# A nanobody against a PaaI family thioesterase

A tryptophan on a β-strand marked this site, with leucine, isoleucine and phenylalanine nearby and charged residues around them. The target was a PaaI family thioesterase from Paracoccaceae.

Target sequence: MTLATPPVTPPAPTPDMRGFGDYVGTRTIAIRPNWGLVELDLDAWHLNGIPTVHGGVLLTLLDHACGAALTHGSDKALGRAAVTLSLNASFVRGVTGGKIFGIGTCVKRGRSIAFCDAQVEDETGRLIAKASGSFKMMK

Starting nanobody: QVQLVESGGGLVQPGRSLRLSCAASGYTFDLNRVAWYRQAPGKQRELVASIYGDDYTIYADSVKGRFTISRDNGKNTVYLQMNSLKPEDTAVYYCNVRSNDYWGQGTQVTVSS

Structure prediction before any mutation:
Amino acid sequence: MTLATPPVTPPAPTPDMRGFGDYVGTRTIAIRPNWGLVELDLDAWHLNGIPTVHGGVLLTLLDHACGAALTHGSDKALGRAAVTLSLNASFVRGVTGGKIFGIGTCVKRGRSIAFCDAQVEDETGRLIAKASGSFKMMK
Amino acid sequence: QVQLVESGGGLVQPGRSLRLSCAASGYTFDLNRVAWYRQAPGKQRELVASIYGDDYTIYADSVKGRFTISRDNGKNTVYLQMNSLKPEDTAVYYCNVRSNDYWGQGTQVTVSS
């Protein structure tokens, strides 16, 4: 089996939001109390050598979804409201293209530490990955 | 335990409308993904429509413009409004939550002259 050649140049981050998530291309779709929806349009440079979506890309989407779930009602921008302390993921199913969604839920919000669940689904609702994590909420 | 109950199916003529309902017990829909799937005899189950949050919706190409998914969290119920029905829409329709983990029993929709 011949491995796919990765793209020569990954897409540039968007000018208005700098960081790793912008480099990967994850985008927030909706934020509600204790809940967030994020999407990613898969491209060839998101794939590993098998090919299937790289685990690091899925972790980025899962982490972003958790962050979105913690952002509603905060005076801080997404990505500045919380810092990841732990994120434990299972990669359930491969995917090679199309759009995937990260869905985050804050399941417990303590005084300074929040706990979130997240999952990644494809456009047909099939589970791609899931995670649980803990987050330090920033003042 | 989570139970999902679909209702509103029936026999209708082409061009008519039906509204399906999915009521849940042991589960609160809230902002969680809910989807409608359908399965015709001898075919694989296919996604018809899904809703994330209160208004982010996705539709199969074959139903875009004809079907509308919605939710009423006050009644813990999700709906599928099916307009301009065609014989090809004949199937058992199921609602589903949580990455395909929970399914209802289904409701039959038959579109026939």
């Amino acid at each position: 089996m011949t491995l796919a050649t990765p793209p020569v140049t990954p897409p540039a981050p968007t000018p208005d939001m700098r960081g790793f998530g912008d480099y990967v291309g994850t985008r927030t779709i909706a934020i509600r109390p204790n809940w967030g929806l994020v999407e990613l349009d898969l491209d060839a440079w998101h794939l590993n050598g098998i090919p299937t979506v790289h685990g690091g890309v899925l972790l980025t989407l899962l982490d972003h979804a958790c962050g979105a779930a913690l952002t509603h009602g905060s005076d801080k921008a997404l990505g500045r409201a919380a810092v990841t302390l732990s994120l434990n993921a299972s990669f359930v199913r491969g995917v090679t293209g199309g759009k995937i969604f990260g869905i985050g839920t804050c399941v417990k919000r303590g005084r300074s530490i929040a706990f979130c669940d997240a999952q990644v689904e494809d456009e047909t609702g099939r589970l791609i990955a899931k995670a649980s994590g803990s987050f330090k909420m920033m003042k | 335990q989570v139970q999902l109950v679909e209702s509103g199916g029936g026999l209708v003529q082409p061009g008519r409308s039906l509204r399906l309902s999915c009521a849940a017990s042991g589960y609160t829909f809230d902002l969680n993904r809910v989807a409608w799937y359908r399965q015709a005899p001898g075919k694989q189950r296919e996604l018809v429509a899904s809703i994330y949050g209160d208004d982010y919706t996705i539709y199969a190409d074959s139903v875009k413009g004809r079907f509308t998914i919605s939710r009423d969290n006050g009644k813990n119920t999700v709906y599928l409004q099916m307009n301009s029905l065609k014989p090809e829409d004949t199937a058992v329709y199921y609602c589903n939550v949580r990455s395909n983990d929970y399914w209802g029993q289904g409701t039959q929709v038959t579109v026939s002259s």

Every structure and binding outcome here was computed, and none was measured. Numbering runs sequentially along each chain, without an antibody scheme. Each design was made from, and compared with, the best so far, called the template.

## CDR2 and the hydrophobic strands

The first design put valine in place of the binder's Ile58, which lay against target Phe101. Predicted binding was reduced. Valine made no lasting contact, and the binder's Tyr56 also lost Phe101, suggesting that the shorter side chain could not reach.

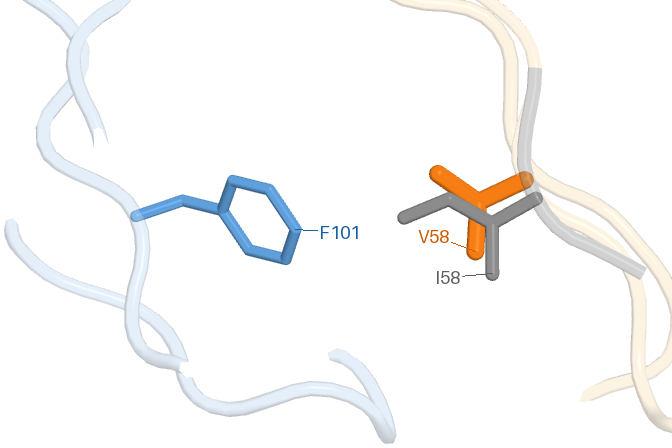
Valine in place of Ile58 near target Phe101, with the old side chain gray, the new one orange and target residues blue. In every panel, a dashed line is a polar contact in that particular model; only those that persist from model to model count as bonds in the text.

Next came glutamine in place of Tyr52, which rested on the target's Trp35, Leu37 and Ile103 and hydrogen-bonded to its Glu121. This was a far poorer predicted binder, with no reliable placement. Glutamine can hydrogen-bond, but probably could not replace the ring's broad surface.

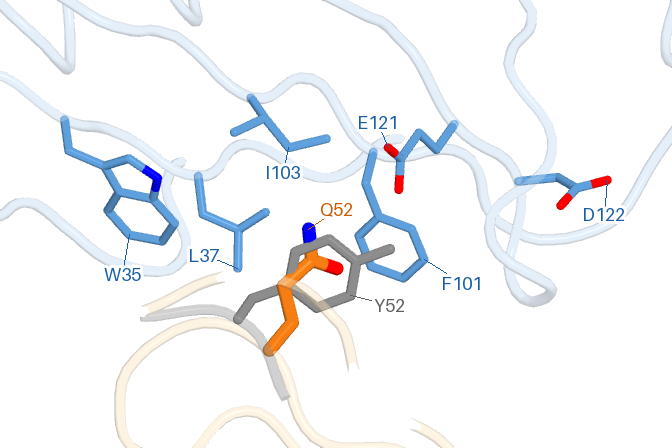
Glutamine in place of Tyr52, near target Trp35, Leu37, Ile103 and Glu121.

Aspartate in place of the binder's Asn32, which had no steady contact, was paired with glutamate in place of Asp54, a salt-bridge partner of target Arg32. Predicted binding improved, and this became the template. Glu54 kept the bridge, Asp55 lost its own, and the new aspartate stayed clear of the target. The binder's Arg98 gained a bridge to target Glu121, while its Arg33 and Tyr37 bonded to the target's Gly125 backbone, Tyr37 leaving Thr124. These bonds may explain the gain, though neither mutation was isolated.

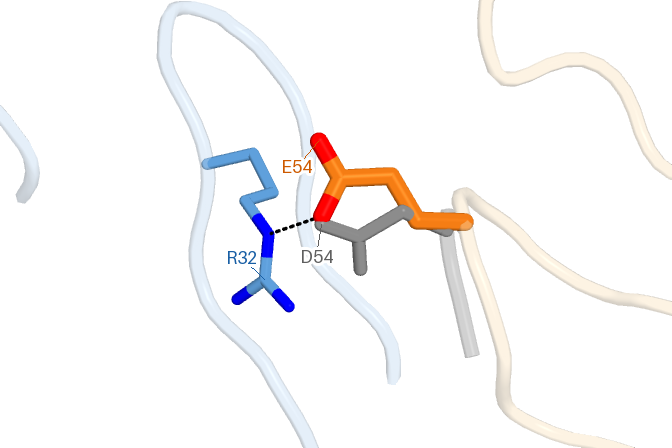
Glutamate in place of Asp54, beside target Arg32.

Leucine in place of Tyr52 came with lysine in place of Gly53. The tyrosine had covered the target's hydrophobic strands and bonded to Glu121, while the glycine grazed Trp35. The pair was predicted to be strongly deleterious, leaving the docking uncertain. Either the missing ring or crowding by lysine could have been responsible.

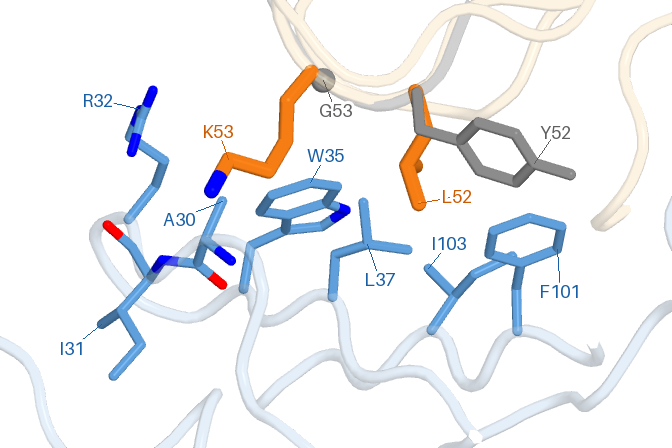
Leucine in place of Tyr52 and lysine in place of Gly53, laid onto the earlier pose near target Trp35, Leu37 and Ile103.

## CDR3 and the edge of the site

Glutamate in place of the binder's Asn100 altered a residue with no regular target contact. It was predicted to weaken binding. Glu100 reached target Arg93, and Ser99 bonded to target Gln119 and Glu121, but Arg98 lost its bridge to Glu121. A peripheral ion pair apparently did not repay that loss.

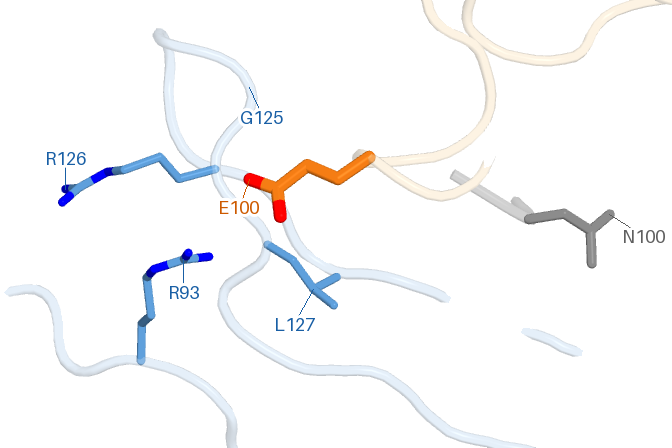
Glutamate in place of Asn100 near target Arg93 and Leu127, with the old binder laid onto the new pose.

## Around the target's Trp35 and Glu121

The binder's Leu31 leaned on target Arg32 and Trp35, and Gly53 just brushed Trp35. With glutamate in place of Leu31 and serine in place of Gly53, predicted binding was greatly reduced. No dependable complex emerged; charge beside the indole or tight space at position 53 might account for it.

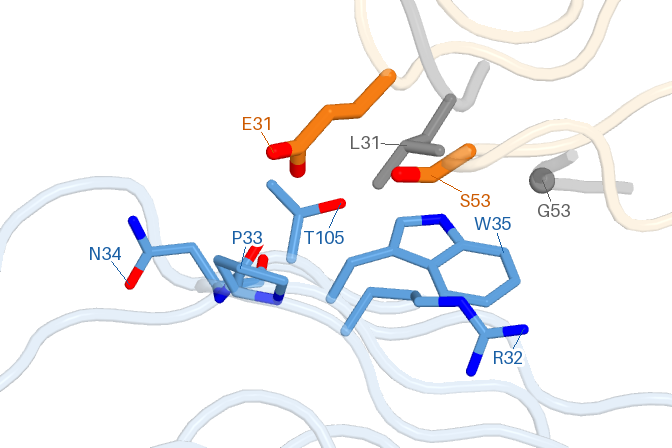
Glutamate in place of Leu31 and serine in place of Gly53, near target Arg32 and Trp35.

The same neighbors of target Trp35 were changed again, with valine in place of Leu31 and phenylalanine in place of Gly53. The result was a much poorer predicted binder of uncertain orientation. Every Gly53 replacement had fared badly, hinting at little room there, although each had a companion mutation.

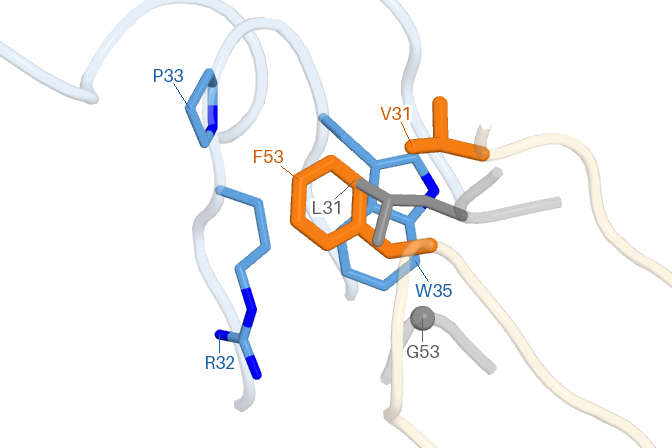
Valine in place of Leu31 and phenylalanine in place of Gly53, near target Arg32 and Trp35.

Another design put tryptophan in place of both Leu31, beside target Arg32 and Trp35, and Arg98, which engaged target Glu121, Gly125 and Leu127. This was predicted to weaken binding severely, and the complex was poorly defined. It removed a charge partner for Glu121 and added two rings that may not have fitted.

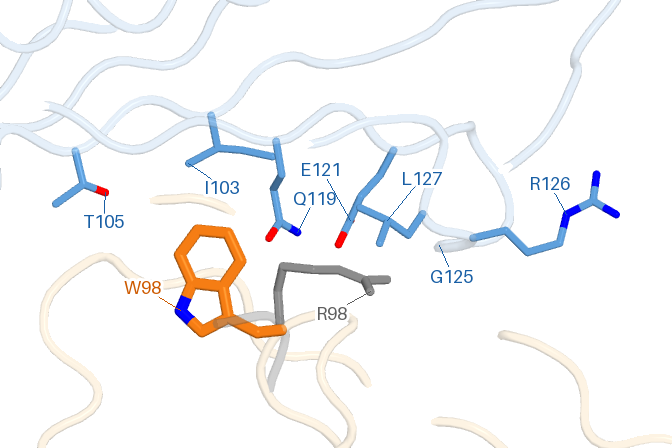
Tryptophan in place of Arg98, near target Glu121, Gly125 and Leu127.

The binder's Arg33 and Arg98 each bridged to target Glu121 and bonded to the Gly125 backbone. Leucine in place of Arg33, with lysine in place of Arg98, was predicted to be highly deleterious. The nanobody found no convincing position. Lysine retained a charge, but perhaps could not stand in for two guanidinium groups.

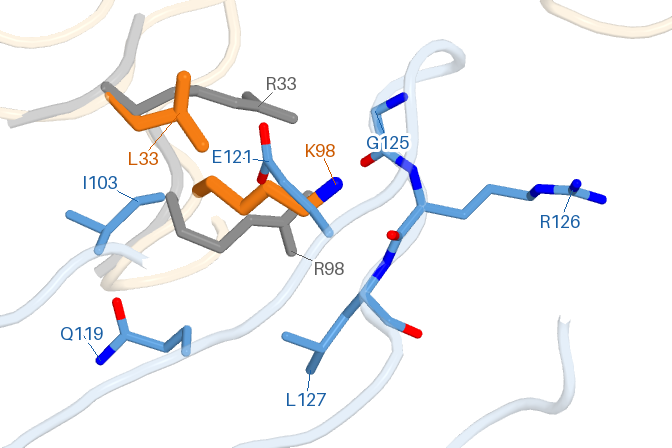
Leucine in place of Arg33 and lysine in place of Arg98, laid onto the earlier pose near target Glu121 and Gly125.

Aspartate was then tried in place of both Leu31, against target Trp35 and Arg32, and Glu54, bridged to that arginine. Predicted binding fell sharply, with no trustworthy arrangement. Since Asp54 had served in the starting nanobody, a carboxylate at position 31 was the likelier cause.

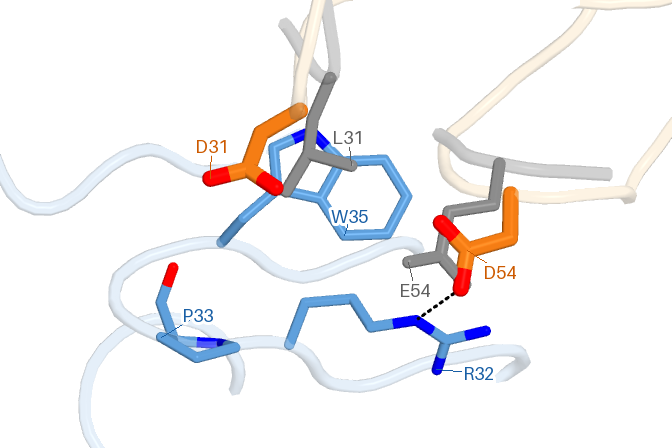
Aspartate in place of Leu31 and Glu54, near target Arg32 and Trp35.

Asparagine in place of Arg33 and histidine in place of Tyr52 changed two partners of target Glu121. This design was a far poorer predicted binder and could not be placed reliably. Both shorter side chains probably fell short of the glutamate, and histidine offered the hydrophobic strands less surface.

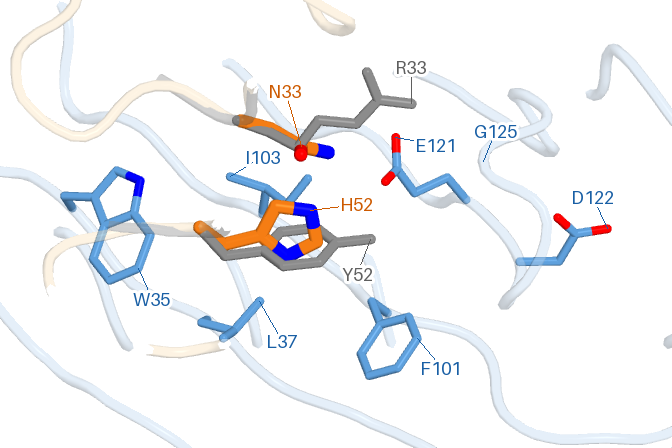
Asparagine in place of Arg33 and histidine in place of Tyr52, laid onto the earlier pose near target Leu37, Ile103 and Glu121.

The arginines bridging to target Glu121 were revisited with histidine in place of Arg33 and serine in place of Arg98. Predicted binding was again much reduced, and the binding mode was unresolved. The glutamate had presumably lost its charge compensation.

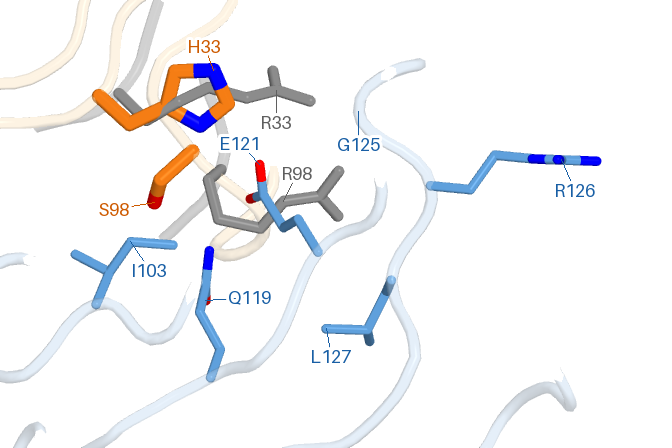
Histidine in place of Arg33 and serine in place of Arg98, near target Glu121 and Gly125.

## The flanks of the hydrophobic patch

Asparagine in place of Leu31, next to target Arg32 and Trp35, accompanied arginine in place of Ile58, which touched target Phe101 and Glu123. The design was a better predicted binder and became the template. Asn31 kept both contacts and made a backbone hydrogen bond to Trp35. Arg58 stayed against Phe101, adding a salt bridge and a backbone bond to Glu123. The binder's Asp55 regained target Arg32 and its Arg33 reached Ile103, while Tyr56 lost target Glu39 and Phe101. Arginine's long stem and charged tip plausibly suited this mixed surface, though the credit could not be divided.

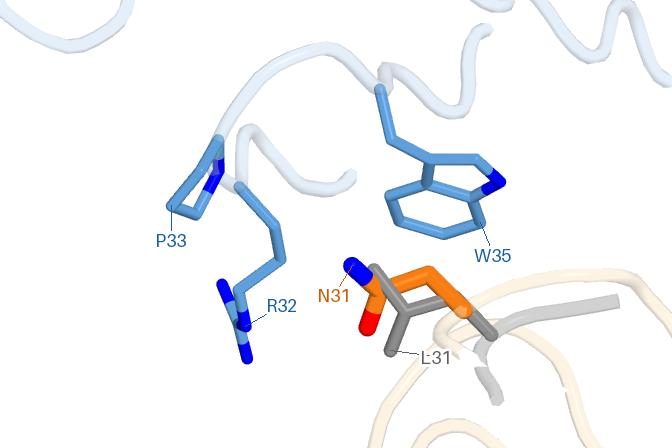
Asparagine in place of Leu31, near target Arg32, Pro33 and Trp35.

Glutamine in place of Glu54, then bridged to target Arg32, was combined with phenylalanine in place of Tyr56, which lay on target Ile29 and Leu37. The combination was predicted to weaken binding greatly. Phe56 kept both contacts, but Gln54 made none consistently, and the binder's Arg33 left Ile103. The lost charge was a likely contributor, though the missing hydroxyl could also have mattered.

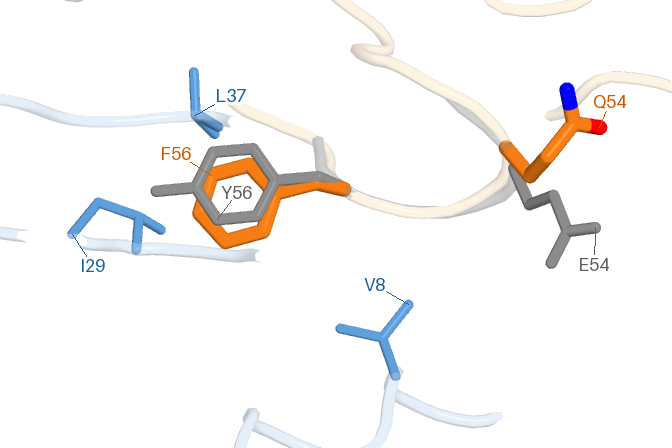
Phenylalanine in place of Tyr56 and glutamine in place of Glu54, with target Ile29 and Leu37 and the old binder laid onto the new pose.

## The target's Gln119 strand and Arg32 rim

Valine in place of the binder's Ser99 changed a residue that only skimmed target Gln119. It was predicted to be beneficial and was carried into the template. The nanobody shifted, with Val99 nestling against target Gln119, Glu121 and Leu127 and making a backbone bond to Gln119, which the binder's Asp101 also bonded. Better packing apparently outweighed the loss of Asp55's bridge and of Arg33's contacts with target Ile103 and Gly125.

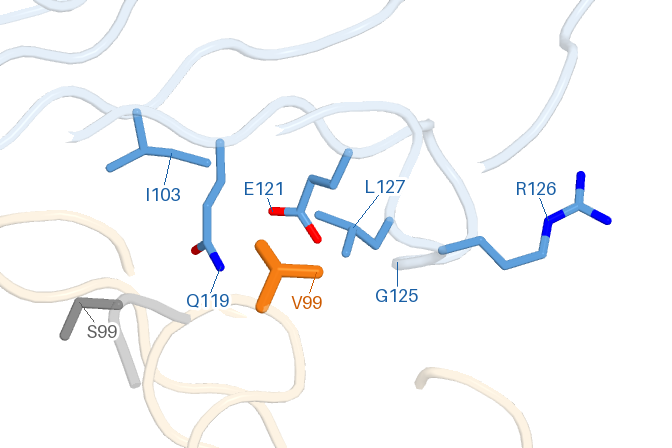
Valine in place of Ser99 near target Gln119, Glu121 and Leu127, with the old binder laid onto the new pose.

Asparagine in place of Tyr52, still on the target's hydrophobic strands and Glu121, came with serine in place of Asp55, marginally touching target Arg32. Predicted binding dropped steeply, and no clear complex formed. As with the other Tyr52 replacements, losing the phenol ring seemed the likeliest explanation.

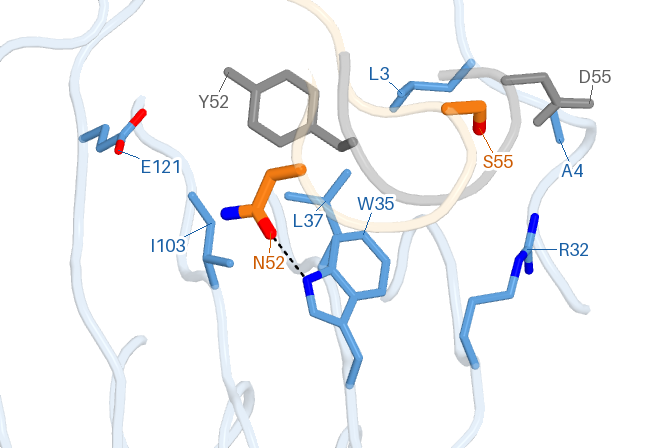
Asparagine in place of Tyr52 and serine in place of Asp55, near target Arg32, Trp35 and Glu121.

Leucine in place of the binder's Phe29, which lacked steady contact, was paired with aspartate in place of Glu54, now only grazing target Arg32. The pair was predicted to be neutral, so the template stood. Neither position gained contacts, but Asp55 bridged to Arg32 again, suggesting that the neighboring acids could share that role.

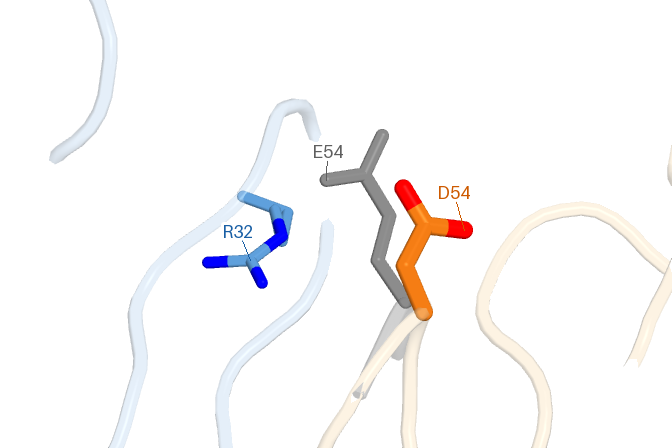
Aspartate in place of Glu54, beside target Arg32.

Valine in place of the binder's Asn100 changed a residue in faint contact with target Leu127. This was a much poorer predicted binder, with no settled docking. So slight a contact did not explain the loss; asparagine may have supported the loop's shape.

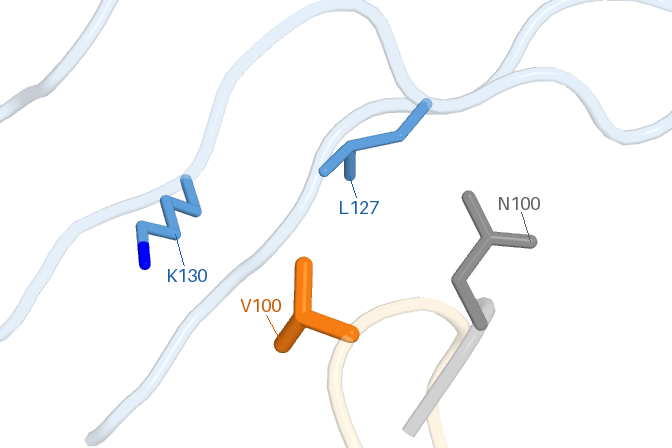
Valine in place of Asn100, near target Leu127 and Lys130.

## The interface as a whole

The best design carried Asn31, Asp32, Glu54, Arg58 and Val99. It was a far better predicted binder than the start, with a confidently modelled interface.

Final nanobody: QVQLVESGGGLVQPGRSLRLSCAASGYTFDNDRVAWYRQAPGKQRELVASIYGEDYTRYADSVKGRFTISRDNGKNTVYLQMNSLKPEDTAVYYCNVRVNDYWGQGTQVTVSS

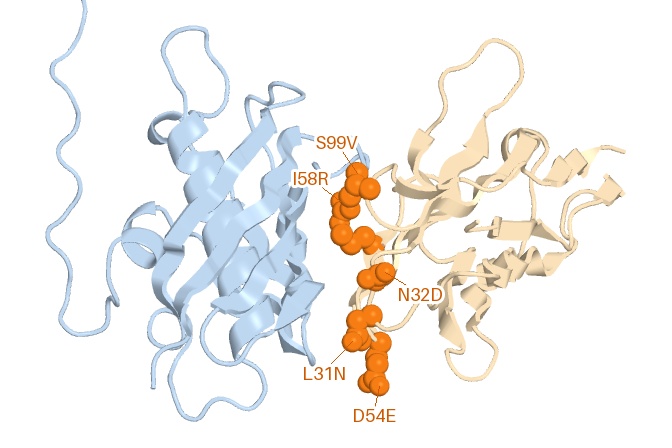
The final complex, with the target pale blue, the binder pale orange and side chains differing from the start as orange spheres.

The predictions favored tyrosine at binder position 52, covering target Trp35, Leu37 and Ile103 and bonding to Glu121, with Arg33 supplying that glutamate's counter-charge. They favored Tyr56 over target Ile29 and Leu37, arginine at 58 along Phe101 and Glu123, and a small hydrophobic side chain at 99 against Gln119 and Leu127. Leucine or asparagine at binder position 31 suited Trp35, and either acid at 54 was tolerated near target Arg32. The framework's Tyr37 and Leu47 met the target's Thr124–Gly125 loop.

The predictions argued against replacing the binder's Tyr52 or Asn100, or putting valine at 58. Less certainly, because these mutations came in pairs, they disfavored acids at 31, a neutral residue at 54, any side chain at 53, and losing Arg33 or Arg98, the latter finally bonded to target Thr105.